Shaping an antibody against a DUF3293 domain-containing protein

A surface crowded with both kinds of charge is awkward to bind, because a side chain attracted to one residue may be repelled by its neighbor. This site, on a DUF3293 domain-containing protein from Burkholderiales, posed that problem: arginines and glutamates lay along helices and adjoining loops, with a few nonpolar side chains among them. The binder was an antibody Fv. All structures were computed, and the effect of each swap was inferred from those predictions, with nothing measured.

Target sequence: MRIDVRNPALAELYKAFGAETCVFITACNPNGVLLSDGENLKLQEQLLRELGVRSLDYLPGEGKHPTGNWPGEPSFLVFGLSLEAAKTLGRRFHQNAVVWCGSDAIPQLLILR

Starting antibody: VH: EVKLHQSGAELVNPGASVKISCKAPGYTYDYDFTEWVKQRPGHGLEWIGEIDDDDGLTNYNEKFKDKATFTADTSSNTAYMQLSSLTSDDSAVYYCAKLGAQYWGQGTTVTVSS VL: DIELTQSPSSMYASLGERVTITCKASQDIDNFLNWFQQKPGKSPKTLIYHANKLKDGVPSRFSGSGSGQDYSLIISSLEFEDMGIYYCLQDLALPFTFGGGTKLELK

Predicted structure:
Amino acid sequence: MRIDVRNPALAELYKAFGAETCVFITACNPNGVLLSDGENLKLQEQLLRELGVRSLDYLPGEGKHPTGNWPGEPSFLVFGLSLEAAKTLGRRFHQNAVVWCGSDAIPQLLILR
Amino acid sequence: EVKLHQSGAELVNPGASVKISCKAPGYTYDYDFTEWVKQRPGHGLEWIGEIDDDDGLTNYNEKFKDKATFTADTSSNTAYMQLSSLTSDDSAVYYCAKLGAQYWGQGTTVTVSS
Amino acid sequence: DIELTQSPSSMYASLGERVTITCKASQDIDNFLNWFQQKPGKSPKTLIYHANKLKDGVPSRFSGSGSGQDYSLIISSLEFEDMGIYYCLQDLALPFTFGGGTKLELK
Repeated sequence: MRIDVRNPALAELYKAFGAETCVFITACNPNGVLLSDGENLKLQEQLLRELGVRSLDYLPGEGKHPTGNWPGEPSFLVFGLSLEAAKTLGRRFHQNAVVWCGSDAIPQLLILR
Repeated sequence: EVKLHQSGAELVNPGASVKISCKAPGYTYDYDFTEWVKQRPGHGLEWIGEIDDDDGLTNYNEKFKDKATFTADTSSNTAYMQLSSLTSDDSAVYYCAKLGAQYWGQGTTVTVSS
Repeated sequence: DIELTQSPSSMYASLGERVTITCKASQDIDNFLNWFQQKPGKSPKTLIYHANKLKDGVPSRFSGSGSGQDYSLIISSLEFEDMGIYYCLQDLALPFTFGGGTKLELK
């Protein structure tokens, strides 16, 4: 998934999940501070519980930094959140950014700080 | 019914600190964050903030960031809120809650003497 | 901050009446709205979550409706034990915020 480039595969996923929005999000490494894999697993489990209590559909994934200097982060592609709900979810887990996509299937980097 | 158990009432002097505990029963694991809420007569309910009991991630309402400090002890399923530099405005009932799991503690009354 | 305005602030109603309490948000909150009941001297008790979902163990005379900015709690036939104060809470955006409450008293 690339920022500002229409993603046809994402448009197909919208049909499969009956959704018009998605957010690519992680709970790993809050505030951009690298944590151990064990600490990040606990945070990811907490994010998963938040998705579950809201009955949200998701797919697992991995986020990579554009420069290649940042280790990959386990992530979720979450469907059906409004823009504001997606931003709030990222802020609750102290993420610096999330990748949002509306119905046009063009991903956007949203800065949360 | 699942309930959170809070520590007992506190009577304290101005300028002091208090620490309120909130214990979840061991069989009720499906909790995301522990939420903390303040209630004063005539002022309704105010969200103070939250802590992830497992790894200490916190979010504070800006209004309370210099007043409240959250900690947790995962081995005992207990979250804590410390209130510092107490004034009469801090006299209230304080609740913990698991809003995602939809249950509340019984409340802890804090009274700051004159 | 998202402001929640509850109406009415207080009301009297008779046993068996249909009671409607409203909660208006300052912006669209996308059904991230919860309803609580608080009886005198007791902690709040969750009635409705996600605007219209009834918590297990809550009597079916309680229901929630609404969308966007406008939400309602409905008691289809008031019973004696329903006296108390009712609050709404939005959990869309930080900080989470409560409505001012609606005091329901028997006539």

Numbering runs sequentially along each chain and follows no antibody scheme. Each mutant was made from the best design so far and compared with it.

1. The first mutant changed light-chain aspartate 91 to asparagine, at a position in CDR-L3 that only grazed target Arg54. The swap was expected to reduce affinity and was not kept. No reliable binding pose emerged. Since the amide is nearly the same size as the acid, the likely loss was the negative charge near the arginine.

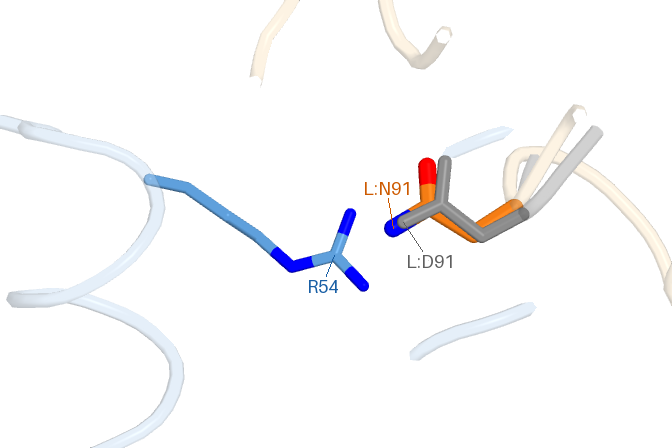
Light-chain aspartate 91 to asparagine beside target Arg54, with the old side chain gray, the new one orange and target residues blue. Throughout, dashed lines are the polar contacts of just the one model drawn; the text follows the consensus of the predictions, so the two can differ.

2. In CDR-H3, heavy-chain glycine 100 to asparagine added a side chain where the loop had just brushed target Val53. This was a better predicted binder and became the best design so far. The asparagine hydrogen-bonded to target Glu50 and rested against Val53, probably filling vacant space with a suitable donor. Heavy-chain Phe33 also reached target Gln46 and light-chain His50 met target Arg54, although heavy-chain Asp32 lost its backbone hydrogen bond to Gln46.

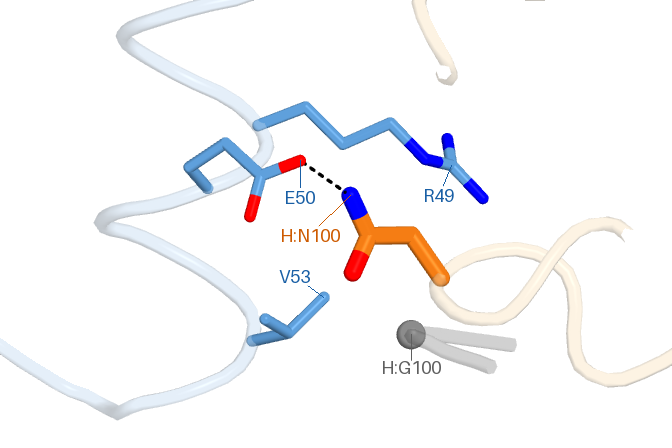
Heavy-chain glycine 100 to asparagine, with target Arg49, Glu50 and Val53.

3. Next, heavy-chain asparagine 100 to arginine was paired with light-chain alanine 93 to glutamate. The asparagine had engaged target Glu50 and Val53, while the alanine, in CDR-L3, lay lightly against target Thr88. Predicted affinity fell sharply, and both swaps were dropped. The arginine formed a salt bridge with target Glu50 but came close to target Arg54 and Arg92, and the new glutamate sat near target Glu84. Either swap, or both, could have introduced costly repulsion.

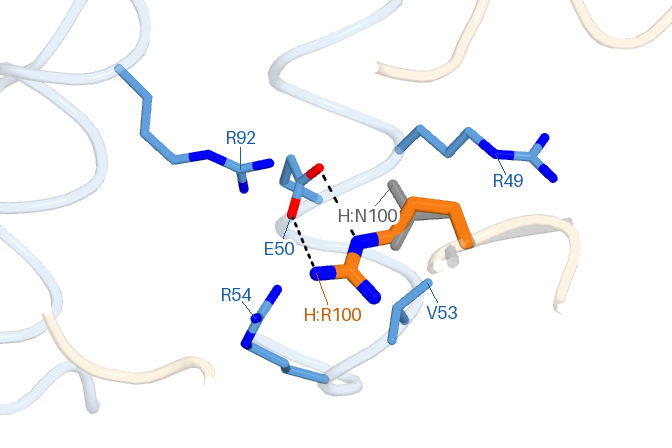
Heavy-chain asparagine 100 to arginine, with target Arg49, Glu50, Val53, Arg54 and Arg92.

4. Light-chain leucine 92 to valine shortened a CDR-L3 residue that lay against target Ala85 and hydrogen-bonded through its backbone to target Thr88. The mutant was a poorer predicted binder, so leucine stayed. Valine retained the Ala85 contact but lost the hydrogen bond, and light-chain Phe32 exchanged Ala85 for target Leu81. The smaller side chain may have let the loop settle differently, at a cost that new hydrogen bonds to target Arg54 did not repay.

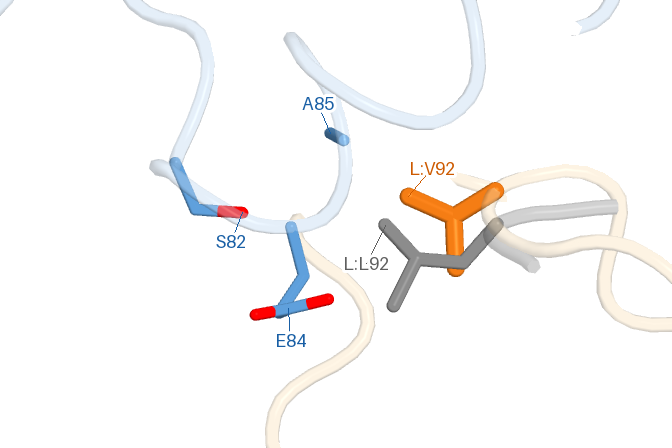
Light-chain leucine 92 to valine, with target Ser82, Glu84 and Ala85.

5. This mutant combined heavy-chain glutamate 35 to aspartate with heavy-chain leucine 57 to tyrosine. The glutamate, in CDR-H1, had formed a salt bridge with target Arg92, and the leucine, in CDR-H2, had nestled against target Pro30, Phe93 and His94. The pair was expected to reduce affinity and was set aside. The antibody adopted another pose, with the aspartate lacking a stable partner and the tyrosine against target Arg113. A shortened acid or an oversized ring could each have unseated it.

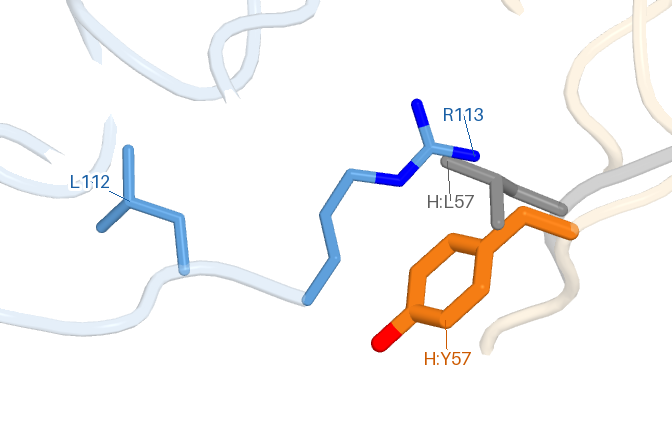
Heavy-chain leucine 57 to tyrosine near target Leu112 and Arg113, with the old binder superposed on the new pose.

6. Heavy-chain leucine 57 to methionine came with heavy-chain threonine 58 to alanine. Beside the leucine's contacts with target Pro30, Phe93 and His94, the threonine had offered a backbone hydrogen bond to His94. Together the swaps were expected to enhance affinity, and both were carried forward. Methionine lay against target Pro30, Asn31 and His94, and alanine preserved the backbone bond. A flexible side chain may have fitted these target loops more easily, but neither swap was tested alone.

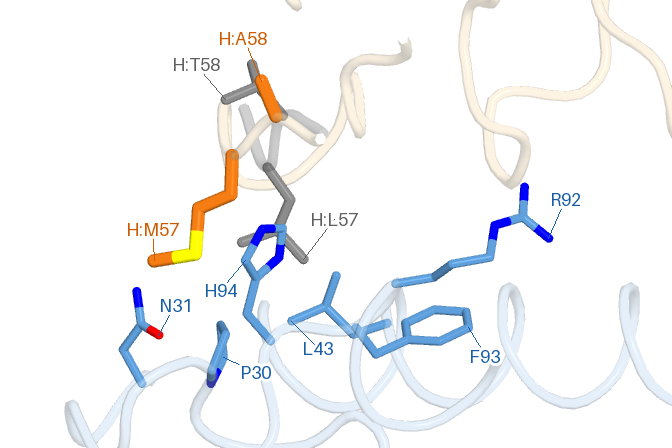
Heavy-chain leucine 57 to methionine and threonine 58 to alanine, with target Pro30, Asn31, Phe93 and His94.

7. Heavy-chain aspartate 32 to asparagine neutralized a CDR-H1 residue that sat near the like charge of target Glu50. The result was a much poorer predicted binder, and the aspartate was retained. The mutant could not be placed on the target with confidence. The contacts did not explain this, since relieving repulsion should have helped; perhaps the aspartate supported the shape of its own loop.

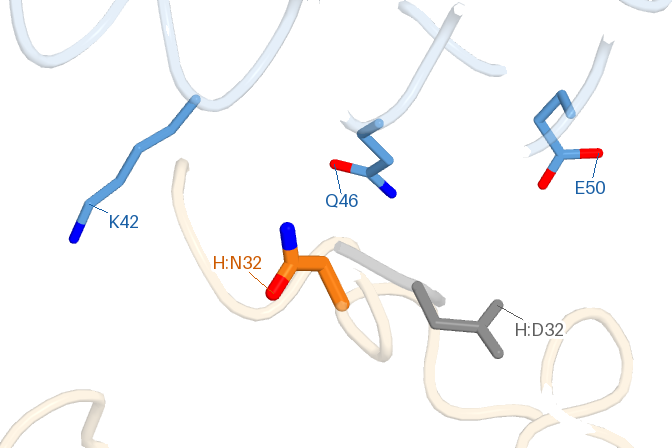
Heavy-chain aspartate 32 to asparagine, superposed on the earlier pose, with target Lys42, Gln46 and Glu50.

8. Heavy-chain alanine 58 to asparagine was tried with light-chain phenylalanine 32 to tyrosine. The alanine's backbone had bonded to target His94, and the ring, in CDR-L1, had touched target Arg54, Leu81 and Ala85. Predicted affinity declined, and neither swap was kept. The backbone bond survived, but tyrosine no longer reached Leu81, and heavy-chain Met57 moved from target Pro30 and Asn31 to Phe93. Either packing change might have mattered.

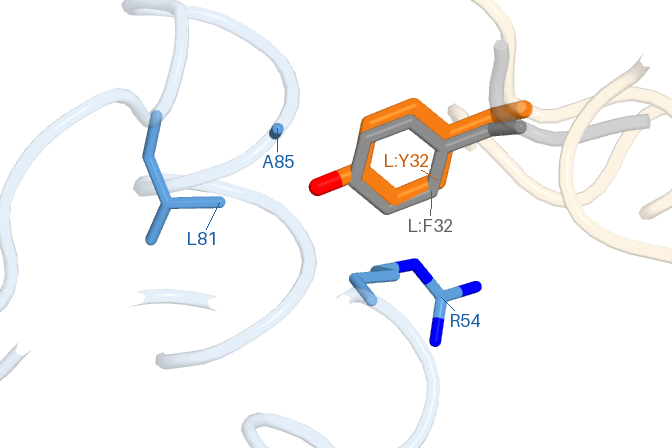
Light-chain phenylalanine 32 to tyrosine, with target Arg54, Leu81 and Ala85.

9. Heavy-chain glutamate 50 to lysine reversed the charge of a CDR-H2 residue salt-bridged to target Arg92. This was expected to reduce affinity greatly and was rejected. No dependable pose was found. The swap presumably both removed an attraction and set a positive charge against the arginine.

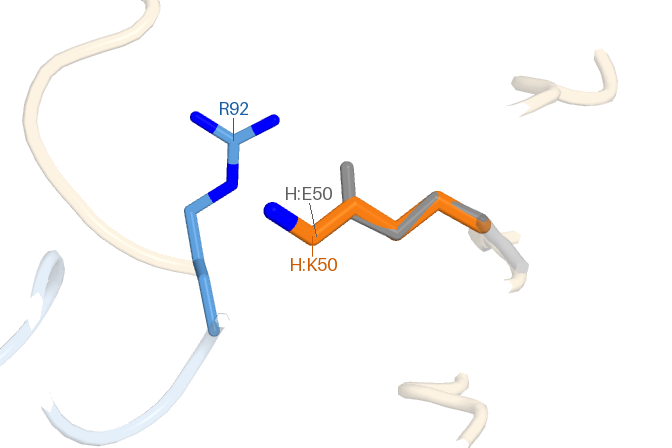
Heavy-chain glutamate 50 to lysine, superposed on the earlier pose, with target Arg92.

10. Two aromatic residues changed together: light-chain tyrosine 49 to phenylalanine and light-chain phenylalanine 96 to leucine. The framework tyrosine had leaned on target Val53, and the CDR-L3 ring on target Arg92. The mutant was a far poorer predicted binder and went no further. The new phenylalanine scarcely reached Val53, and the leucine made no consistent target contact. Aromatic faces pack well against arginine, so losing that ring was a plausible cause, though it could not be separated from the other swap.

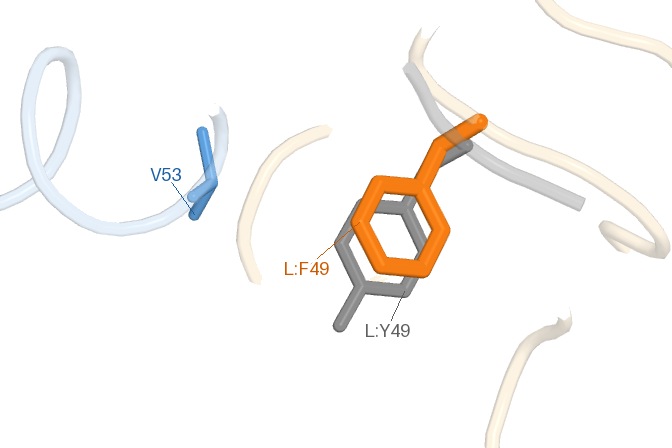
Light-chain tyrosine 49 to phenylalanine, with target Val53.

11. Heavy-chain aspartate 52 to asparagine was made alongside heavy-chain aspartate 54 to asparagine. Both CDR-H2 acids had skimmed target Leu43 and Gln46, the first also approaching target Phe93 and the second target Lys42. This was a better predicted binder and took over as the best design so far. Each asparagine hydrogen-bonded to Gln46, and light-chain His50 gained a hydrogen bond to target Arg54, while heavy-chain Met57 left target Pro30. Amides can donate as well as accept hydrogen bonds and cost less to bury than acids, which probably suited this largely uncharged patch. The credit belonged to the pair.

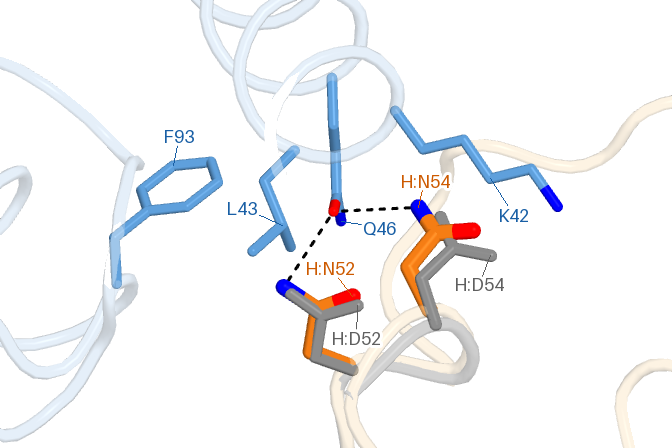
Heavy-chain aspartates 52 and 54 to asparagine, with target Lys42, Leu43, Gln46 and Phe93.

12. Heavy-chain tyrosine 31 to aspartate removed a CDR-H1 ring that hydrogen-bonded to target Glu45 and lay across Glu45 and Arg49. Predicted affinity was essentially unchanged, and tyrosine stayed. The aspartate found no lasting partner, but the backbone of heavy-chain Asp30 bonded to Arg49. Either that compensated, or the ring had contributed little.

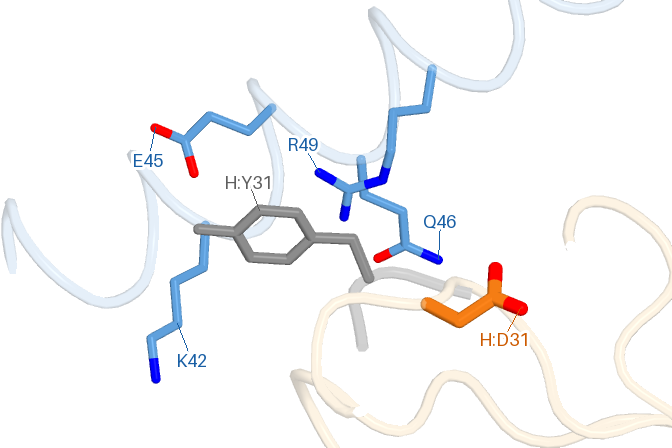
Heavy-chain tyrosine 31 to aspartate, with target Glu45 and Arg49.

13. Heavy-chain tyrosine 31 to aspartate, again replacing the ring on target Glu45 and Arg49, was joined by light-chain leucine 92 to isoleucine. That leucine touched target Glu84 and Ala85 and bonded through its backbone to Thr88. The mutant was a comparable predicted binder and was not adopted. The aspartate's backbone bonded to Arg49, and isoleucine reproduced the leucine's contacts. Since isoleucine branches as valine does, valine's earlier cost more likely reflected its smaller size.

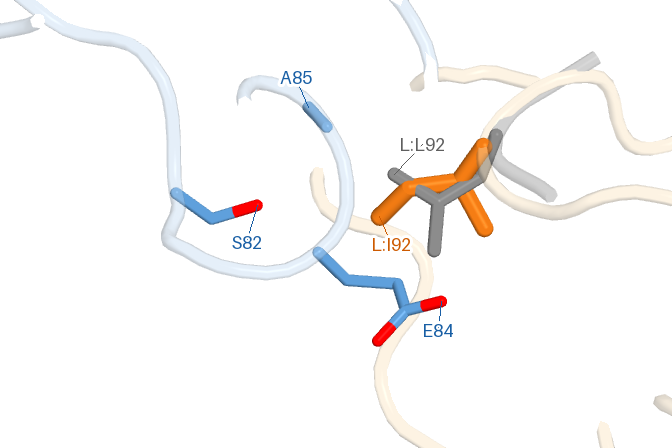
Light-chain leucine 92 to isoleucine, with target Ser82, Glu84 and Ala85.

14. Light-chain leucine 94 to tyrosine enlarged a CDR-L3 residue resting on target Arg92. Affinity was expected to stay about level, so leucine remained. The ring also lay on Arg92, while heavy-chain Met57 regained target Pro30 and heavy-chain Asn59 bonded to the backbone of target Arg91. Either side chain apparently covered the arginine adequately.

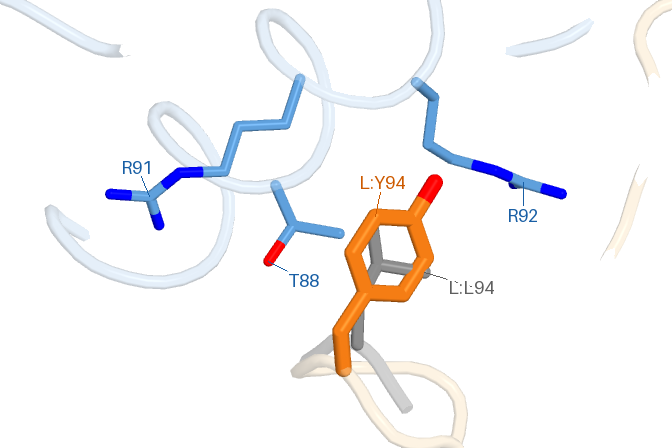
Light-chain leucine 94 to tyrosine, with target Thr88, Arg91 and Arg92.

15. Light-chain leucine 92 to tyrosine returned to the residue facing target Glu84, Ala85 and Thr88. It made no appreciable difference to predicted affinity and was not kept. Tyrosine preserved those contacts, including the backbone bond, and added a hydrogen bond to target Ser82. Light-chain Gln27 bonded to Glu84, but light-chain His50 lost its bond to target Arg54, so gains and losses may have balanced.

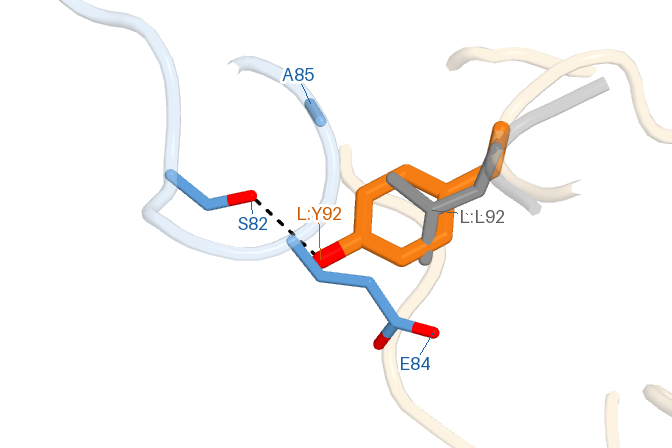
Light-chain leucine 92 to tyrosine, with target Ser82, Glu84 and Ala85.

16. Heavy-chain tyrosine 31 to aspartate was now combined with light-chain phenylalanine 32 to tyrosine. The old rings had lain on target Glu45 and Arg49, and on target Arg54 and Ala85, respectively. This was neither a better nor a poorer predicted binder, and the best design so far stood. The aspartate formed a salt bridge with Arg49, and the new tyrosine kept the phenylalanine's contacts. The bridge was perhaps too exposed to water to add much.

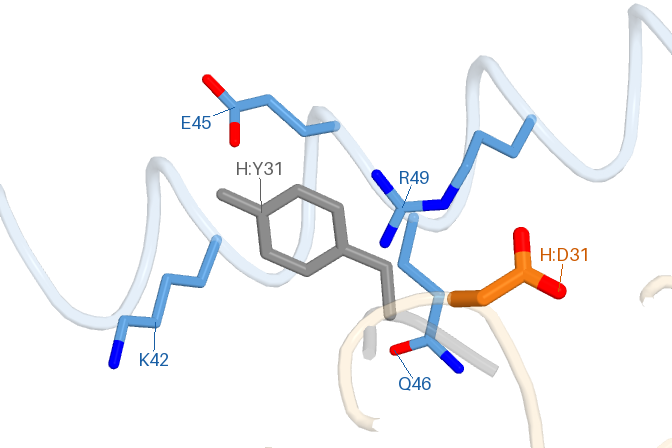
Heavy-chain tyrosine 31 to aspartate, with target Glu45 and Arg49.

17. Light-chain leucine 94 to tyrosine was paired with light-chain phenylalanine 96 to tyrosine, both old residues having pressed against target Arg92. The combination was expected to reduce affinity and was discarded. Light-chain Tyr94 touched target Thr88 and Arg92, while light-chain Tyr96 hydrogen-bonded to Arg92 in place of packing against it. Because the swap at 94 had been neutral alone, the added hydroxyl at 96 was the likelier cause, at least in this combination.

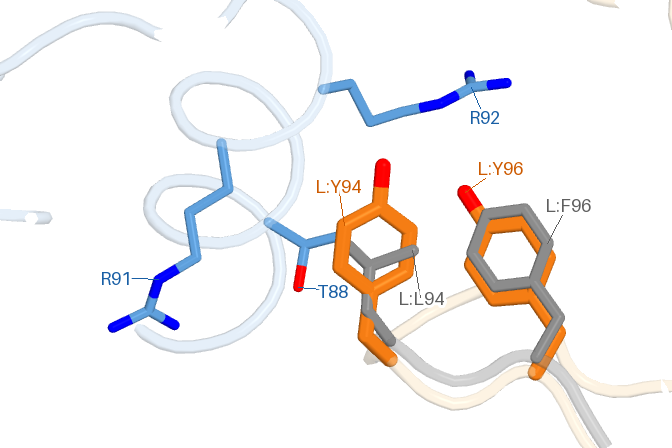
Light-chain leucine 94 and phenylalanine 96 to tyrosine, with target Thr88, Arg91 and Arg92.

18. Heavy-chain phenylalanine 33 to leucine accompanied heavy-chain asparagine 52 to phenylalanine. The CDR-H1 ring had contacted target Glu50, Arg92 and Phe93, and the asparagine had bonded to target Gln46. A poorer predicted binder resulted, and neither swap was retained. The leucine touched only Gln46, while the new ring lay against Gln46, Arg92 and Phe93. Heavy-chain Asn54 also lost its bond to Gln46, and heavy-chain Asp55 left target Leu43. The relocated ring apparently could not make up for the disrupted contacts.

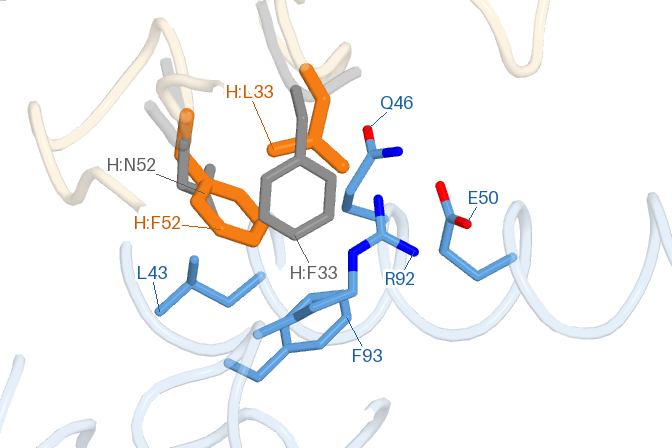
Heavy-chain asparagine 52 to phenylalanine and phenylalanine 33 to leucine, with target Leu43, Gln46, Glu50, Arg92 and Phe93.

The best design overall was mutant 11, a far better predicted binder than the start, with a confidently modelled interface. It carried heavy-chain Asn52, Asn54, Met57, Ala58 and Asn100, with the light chain unchanged.

Final antibody: VH: EVKLHQSGAELVNPGASVKISCKAPGYTYDYDFTEWVKQRPGHGLEWIGEINDNDGMANYNEKFKDKATFTADTSSNTAYMQLSSLTSDDSAVYYCAKLNAQYWGQGTTVTVSS VL: DIELTQSPSSMYASLGERVTITCKASQDIDNFLNWFQQKPGKSPKTLIYHANKLKDGVPSRFSGSGSGQDYSLIISSLEFEDMGIYYCLQDLALPFTFGGGTKLELK

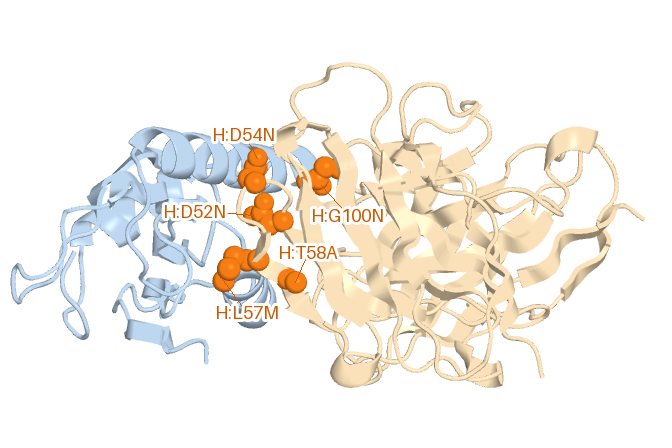
The final complex, with the target pale blue, the binder pale orange and side chains that differ from the start as orange spheres.

The predictions favored an interface organized around target Arg92, with heavy-chain Glu35 and Glu50 supplying negative charge and heavy-chain Phe33 and light-chain Phe96 supplying aromatic faces. Target Arg54 was best served by an acid at light-chain 91, which formed a salt bridge in the final model, with light-chain Phe32 and His50 alongside and light-chain Tyr49 on the adjacent target Val53. Neutral amides suited the remaining polar patches: heavy-chain 52 and 54 together at target Gln46, and heavy-chain 100 at target Glu50. Near target His94, the favored pair was methionine and alanine at heavy-chain 57 and 58.

Light-chain 92 accepted leucine, isoleucine or tyrosine, each preserving the backbone bond to target Thr88, and heavy-chain 31 and light-chain 94 also had some latitude. The predictions argued against shrinking light-chain 92 to valine, neutralizing light-chain Asp91 or heavy-chain Asp32, and placing a positive charge against target Arg92. More tentatively, since those swaps came in pairs, they disfavored altering the rings around that arginine or adding charges beside like-charged target residues.